A binder for this site on prefoldin subunit 4 from Microbotryomycetes has to satisfy two kinds of surface at once. The target's helices set acidic side chains beside a patch of leucines and valines, so the binder must cover nonpolar surface without burying unpaired charge. The neighbouring strands present backbone hydrogen-bonding groups among aromatic, aliphatic and charged side chains.

Target sequence: MRMLDESTSSQTDADTPVTLADQQNINAFSRLNSRVDEIQDELEQLAKKKEDLEEVETEMELVDEDETVMYKLDSTFLHLPASEVLALLQTSLDKVRTEVDRLEEEKQKCDEGMEGLKKELYAKFGNSINLERGD

The starting design is a helical minibinder of 87 residues: SEEEEAAQKFLDYINEFAERVVEEAEGMSPEEREEYIEEQLEEMVEEVVNKSPELRKGLEAVKRSPDELERLARAFVKLHFFLRENR

In silico complex, binder last:
Amino acid sequence: MRMLDESTSSQTDADTPVTLADQQNINAFSRLNSRVDEIQDELEQLAKKKEDLEEVETEMELVDEDETVMYKLDSTFLHLPASEVLALLQTSLDKVRTEVDRLEEEKQKCDEGMEGLKKELYAKFGNSINLERGD
Amino acid sequence: SEEEEAAQKFLDYINEFAERVVEEAEGMSPEEREEYIEEQLEEMVEEVVNKSPELRKGLEAVKRSPDELERLARAFVKLHFFLRENR
């Protein structure tokens, strides 16, 4: 992230000095911003996984519970009842939902931290910086 | 019963199809994998619907129409990816 120079004020040529604490706040904002991007990517991947597993669950509910899914393990075919497959799917979906909730909570904390840093840095540097997220 | 046997033959077929697709797709990029799966689904639908009366009877025995076959087979492919990843 770089300081923006506001060319409209030649009379405020006393550039506000950037202290070590200011640099640490700028770096903290940058780290939070990167983490939010990572969380958004993770949430997108989890949404895709959730959609796939829900599709499988829907189709498996239409199969009789005693019907089997053949599965290959080291040259041997194993048969799983549809009911056991459904239980595995439901467990995996619960894990996905829990992880989504955790990531959304973390994202909220990041957003709050970034908002606090943004207020502090804009109050000190005004138009000299740009802390808005890219869309 | 003959109906139960037809359903089991179809389920065996679709499971074997899905396992083969998953095994052959190993190592492909996400984009290559998706294209490969679509090609395999198209070939499988043609086989079941137009070339195998026995498999078509099996599809009916599991209470699905030819219009639903691709969706069902895709779900089995996704299921087999899931089972492989959870090992």

At the start, binder helix 4 makes most of the contacts, with L79 and F82 on the nonpolar patch and R71 and K78 paired with target acids, while helix 1 lies by the strands. All structures and outcomes here are computed rather than measured, with effects on binding predicted by scoring modelled interfaces. Each step mutates the template, meaning the best design so far, and every mutation is in the binder.

## Step 1: N15S

N15, in helix 1, only grazes target T68, V69 and M70. Replacing it with serine is predicted to boost binding, and N15S enters the template. The serine has no consistent target contact in this model, so contacts do not explain the gain, though a smaller side chain may sit more easily beside the strand.

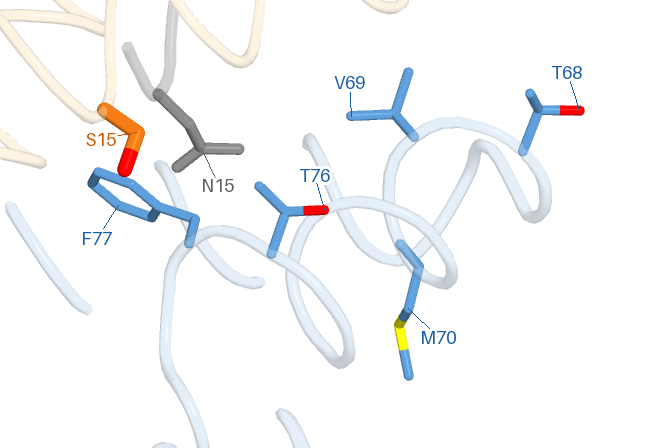
N15S near target T68, V69, M70 and F77, with the old side chain in gray, the new one in orange and target residues in blue. Here and below, any dashes link polar atoms that lie close in one sampled model; the text goes by what most predictions agree on, which may be fewer bonds.

## Step 2: S15Y

The same serine, with no regular partner on the target, now becomes tyrosine. The variant is inferior by the score, so S15 stays. Y15 hydrogen bonds to the backbone of target V69 and L73 and rests against K72, L73 and F77. Added contacts need not mean a better fit, and making room for the ring may cost more than they return.

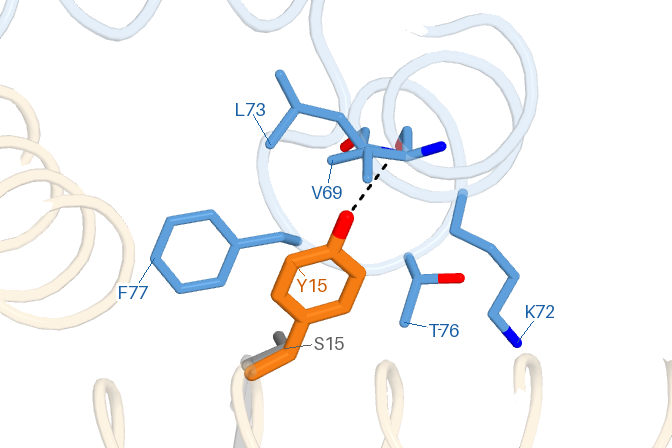
S15Y with target V69, K72, L73 and F77.

## Step 3: L79F

Binder L79, in helix 4, nestles against target V56 and V85. Mutation to phenylalanine is predicted to diminish binding greatly, and the template keeps leucine. The variant cannot be placed reliably on the target. A rigid aromatic ring is probably too bulky for a space that suits leucine.

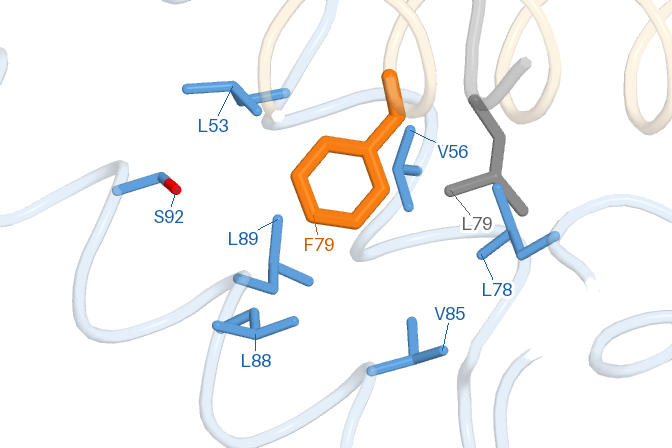
L79F among target L53, V56, V85, L88 and L89.

## Step 4: E34W

E34, in helix 2, has no lasting contact with the target and is changed to tryptophan. By the score this design is far inferior, and it is dropped. No dependable binding pose emerges, and the contacts offer no explanation. The glutamate may matter to the binder's own fold or charge balance.

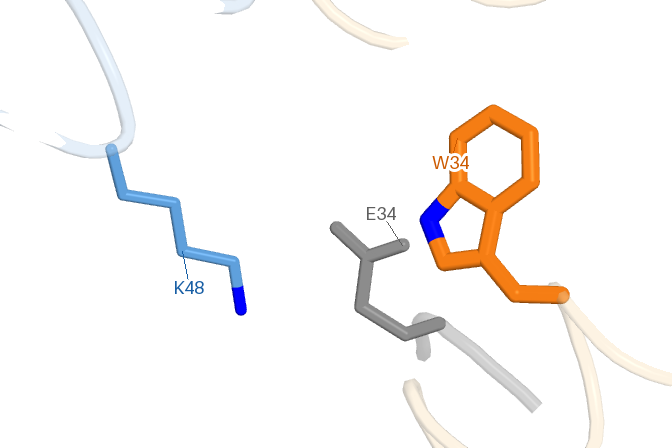
E34W with target K48.

## Step 5: E34R and F82L

E34, still without a steady target partner, becomes arginine, while leucine replaces F82, whose ring on helix 4 lies against target L53, L88, L89 and S92. Together the mutations are predicted to diminish binding sharply, and neither is kept. The model leaves the binder's placement uncertain. Leucine may cover the nonpolar patch less fully, but position 34 has already proved sensitive on its own, so the loss cannot be assigned to either mutation.

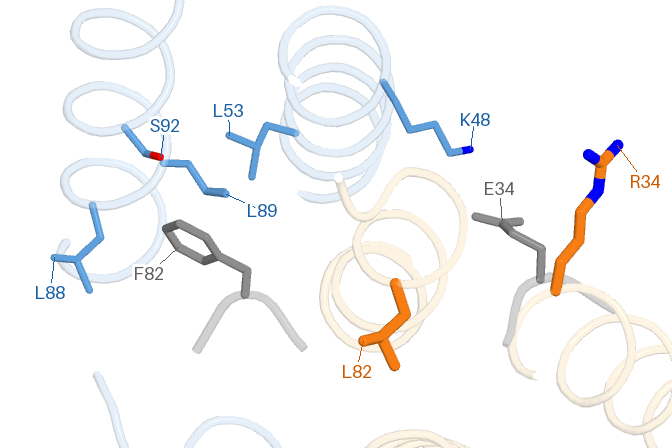
F82L and E34R, with the variant laid onto the template's pose, and target K48, L53, L88, L89 and S92.

## Step 6: E19I and R87Q

In the current template, E19 in helix 1 just brushes target F77, and R87 at the binder's C-terminus holds no steady contact. Changing them to isoleucine and glutamine gives a design far superior by the score, which becomes the template.

I19 packs against target K72 and F77, while Q87 hydrogen bonds to the backbone of target K72 and touches L73. Binder E4 also comes near target D66, a like charge. A branched nonpolar side chain plausibly suits the phenyl ring and the lysine's hydrocarbon stem, and an amide suits exposed backbone, but this step does not separate their contributions.

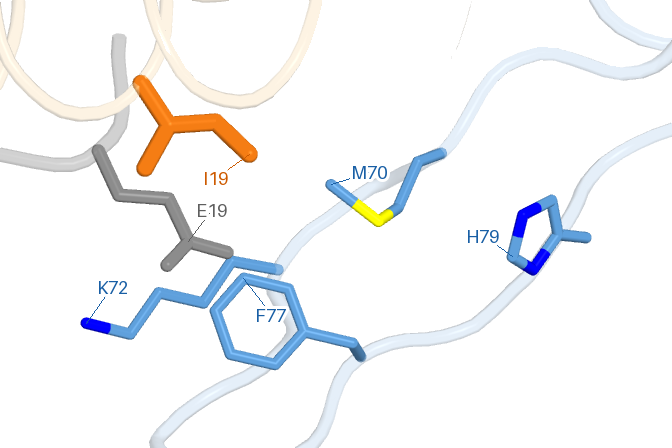
E19I with target M70, K72, F77 and H79.

## Step 7: E16D and Q87R

E16, which leans on target M70 from helix 1, is shortened to aspartate, and Q87, which meets target L73 and the K72 backbone, reverts to arginine. Predicted binding is about the same, and the template stands. D16 still reaches M70. R87 keeps the L73 contact and trades the hydrogen bond for a salt bridge with target D74, while the backbone of binder L83 gains a hydrogen bond to target Y71. These exchanges may roughly balance.

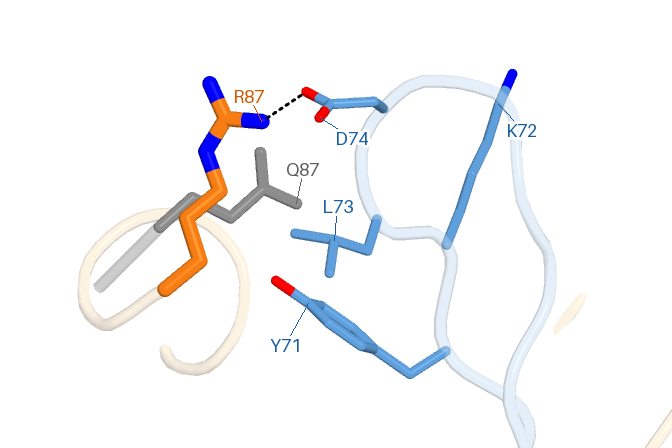
Q87R with target Y71, K72, L73 and D74.

## Step 8: E16F and L83K

Phenylalanine replaces E16 beside target M70, and lysine replaces L83, a helix 4 residue resting on target Y71. The pair is predicted to diminish binding severely and is discarded. There is no trustworthy pose from which to read new contacts. A charge at a nonpolar contact could be responsible, as could a bulky ring beside the strand.

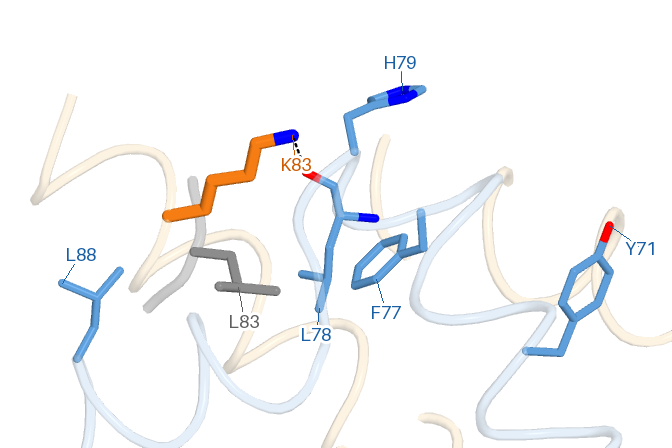
L83K with target Y71, F77, L78, H79 and L88.

## Step 9: I19V

Binder I19, packed against target K72 and F77, is trimmed to valine. The two designs are comparable by the score, and isoleucine remains. V19 reaches the same target residues, which suggests that a smaller branched nonpolar group is enough here.

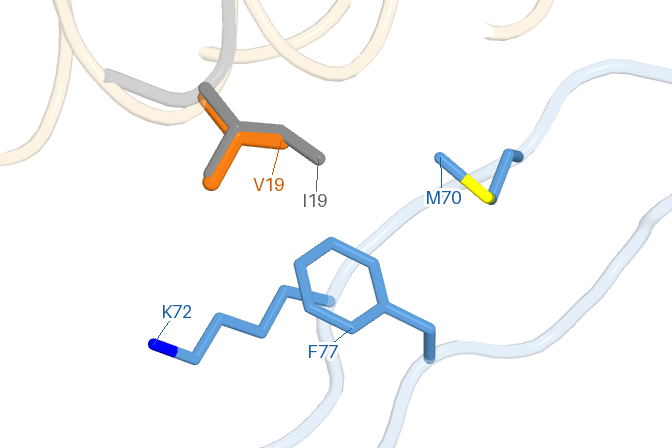
I19V with target M70, K72 and F77.

## Step 10: Q8L and E23Y

Both positions lie in helix 1. Q8 sits against target T68 and hydrogen bonds to its side chain and backbone, while E23 forms a salt bridge with target K72. With leucine and tyrosine in their places, the design is far inferior by the score and is set aside.

The pose shifts, leaving L8 skimming target K72 and Y23 without a steady partner. Binder L11 moves from target E67 to T68, V69 and K72, and binder D12 loses its hydrogen bond to target H79. Replacing both polar residues may let helix 1 slide along the strands.

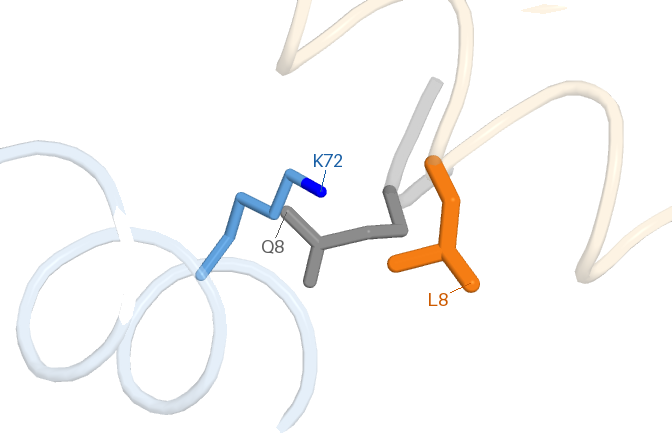
Q8L with target K72, the template laid onto the variant's pose.

## Step 11: Q8M and L72E

Q8, the partner of target T68, becomes methionine, and L72 in helix 4, in faint contact with target E59, becomes glutamate. These mutations are predicted to diminish binding greatly, so the template is unchanged. The binder adopts a different pose, where M8 hardly reaches target K72, and binder E72 lies on target M70 and close to E59. Repulsion between the acids is a plausible cause, although a nonpolar residue at position 8 may contribute.

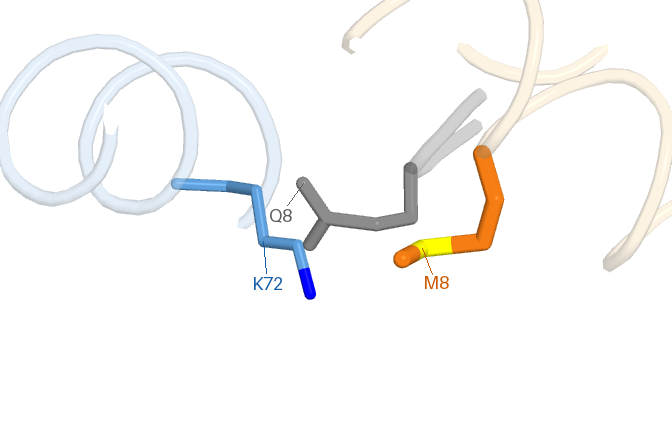
Q8M with target K72, the template superimposed on the variant's pose.

## Step 12: Q87H

Histidine takes the place of Q87, which touches target L73 and bonds to the K72 backbone. The score hardly moves, and glutamine is retained. H87 packs against target Y71 instead, while binder L83 gains a backbone hydrogen bond to Y71 and a contact with target L80. The end of the chain seems to have several similarly useful arrangements.

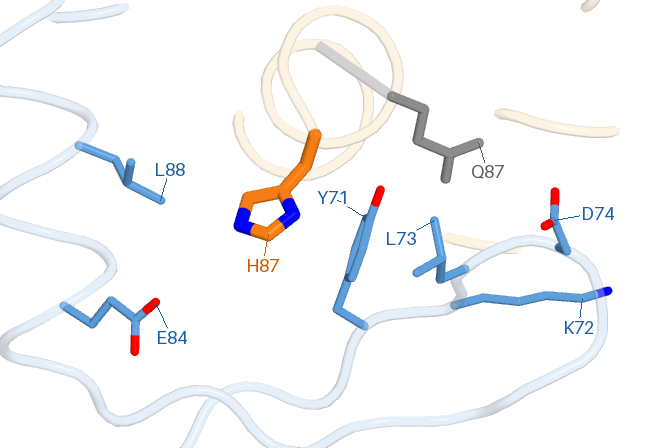
Q87H with target Y71, K72, L73, D74, E84 and L88.

## Step 13: Q8N and E23D

Q8, hydrogen bonded to target T68, and E23, paired with target K72, each lose a methylene group. The result is about level with the template by the score and is not adopted. N8 only brushes target E67 and T68, but D23 preserves the salt bridge, and binder R64 gains a hydrogen bond to the backbone of target E59. An acid of either length appears able to serve the flexible lysine.

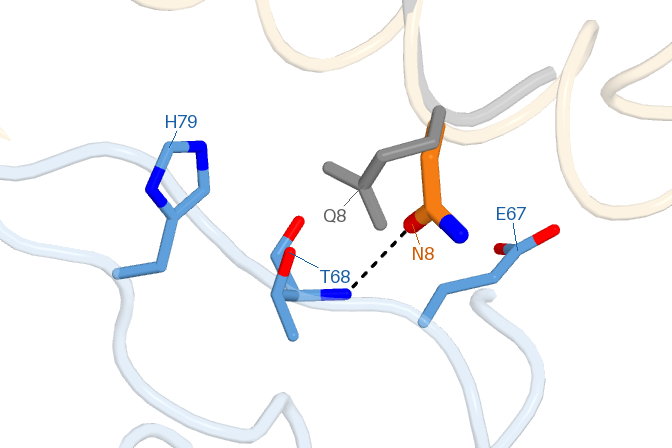
Q8N in the double mutant, with target E67, T68 and H79.

## Step 14: Q8N

Here Q8, with its bonds to target T68, is the only residue changed. Asparagine leaves predicted binding essentially unaltered, and the template keeps Q8. N8 loses those bonds and makes only glancing contact with target E67. The bonds therefore seem dispensable, and their loss alone is unlikely to explain steps 10 and 11.

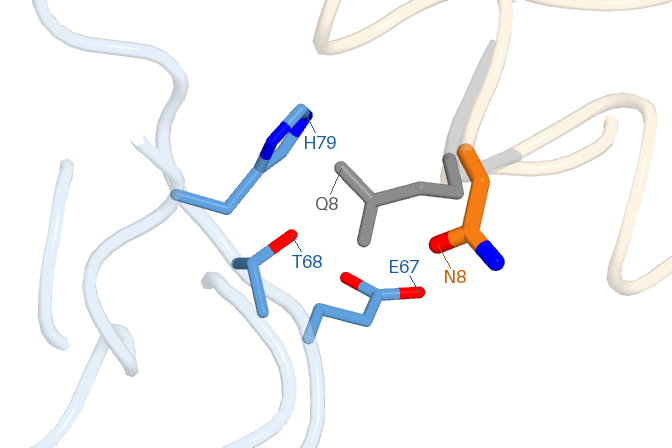
Q8N alone, with target E67, T68 and H79.

## Step 15: S15P

In the present template, S15 touches target M70 and hydrogen bonds to its backbone. Proline here is predicted to diminish binding by a wide margin and is rejected. P15 still touches M70 but lacks the hydrogen bond, and binder Q8 loses its bonds to target T68. New packing of binder I19 on target M70 and binder E23 on target K72 does not compensate. Proline has neither a hydroxyl nor a backbone NH, and it probably distorts helix 1.

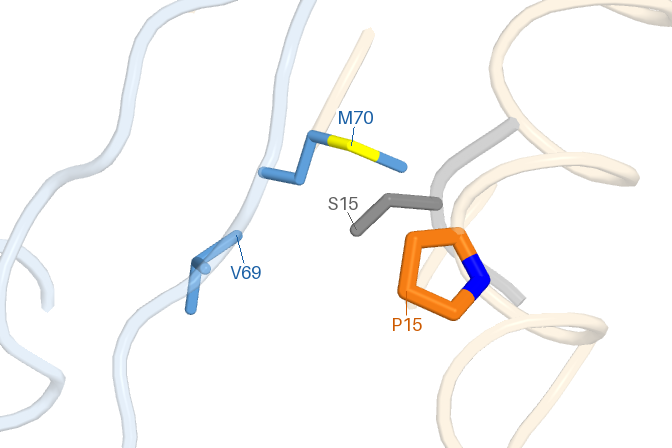
S15P with target V69 and M70.

## Step 16: E4K and V49L

E4 in helix 1, close to the like charge of target D66, becomes lysine, and V49 in helix 2, with no regular target contact, becomes leucine. By the score little changes, and neither mutation is carried forward. K4 forms a salt bridge with D66, while L49 gains no steady contact. An ion pair at the edge of an interface may be worth little because water screens it.

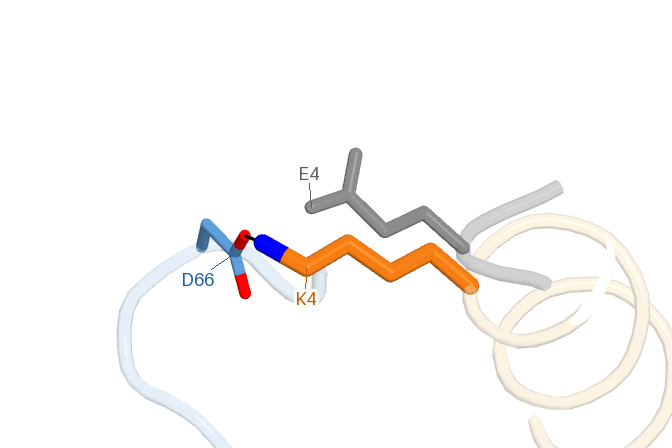
E4K with target D66.

## The resulting design

The best design is the template from step 6. It carries N15S, E19I and R87Q, is far superior to the start by the score, and has a confidently predicted interface.

Final sequence: SEEEEAAQKFLDYISEFAIRVVEEAEGMSPEEREEYIEEQLEEMVEEVVNKSPELRKGLEAVKRSPDELERLARAFVKLHFFLRENQ

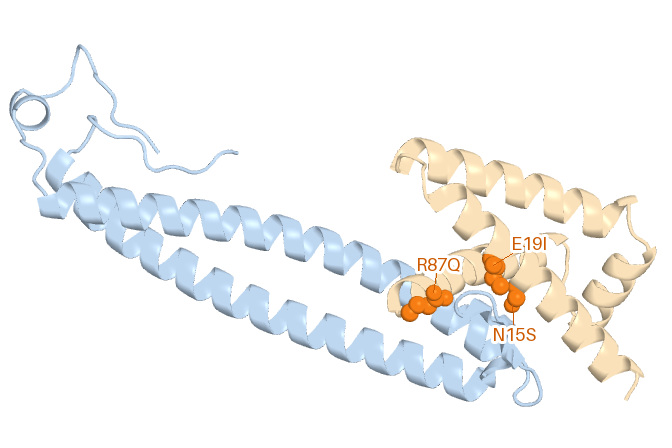
The whole final complex, with the target in pale blue, the binder in pale orange and the side chains that differ from the start as orange spheres.

## What the target wants from a binder

The predictions favor a helix 4 with closely fitted nonpolar residues: L79 on target V56 and V85, F82 on target L53, L88, L89 and S92, F76 on target M60 and V69, and L83 on target Y71. Basic residues flank them, R71 pairing with target E59 and K78 with target D52 and E55, while binder H80 bonds to the backbone of target M70. Of these positions only 79 is mutated alone, so the case for the others rests mainly on modelled contacts.

Along the target's strands, the predictions favor a small, helix-compatible residue such as serine at binder position 15, isoleucine or valine at 19, and an acid at 23 facing target K72. Position 8 accepts either amide, position 16 either acid, and position 87 glutamine, histidine or arginine.

They disfavor a larger ring in place of L79, tyrosine or proline at 15, and tryptophan at 34, even though that position has no steady target contact. On the less certain evidence of paired mutations, they also argue against nonpolar residues at 8, aromatic rings at 16 or 23, arginine at 34, an acid at 72 near target E59, leucine at 82 and lysine at 83.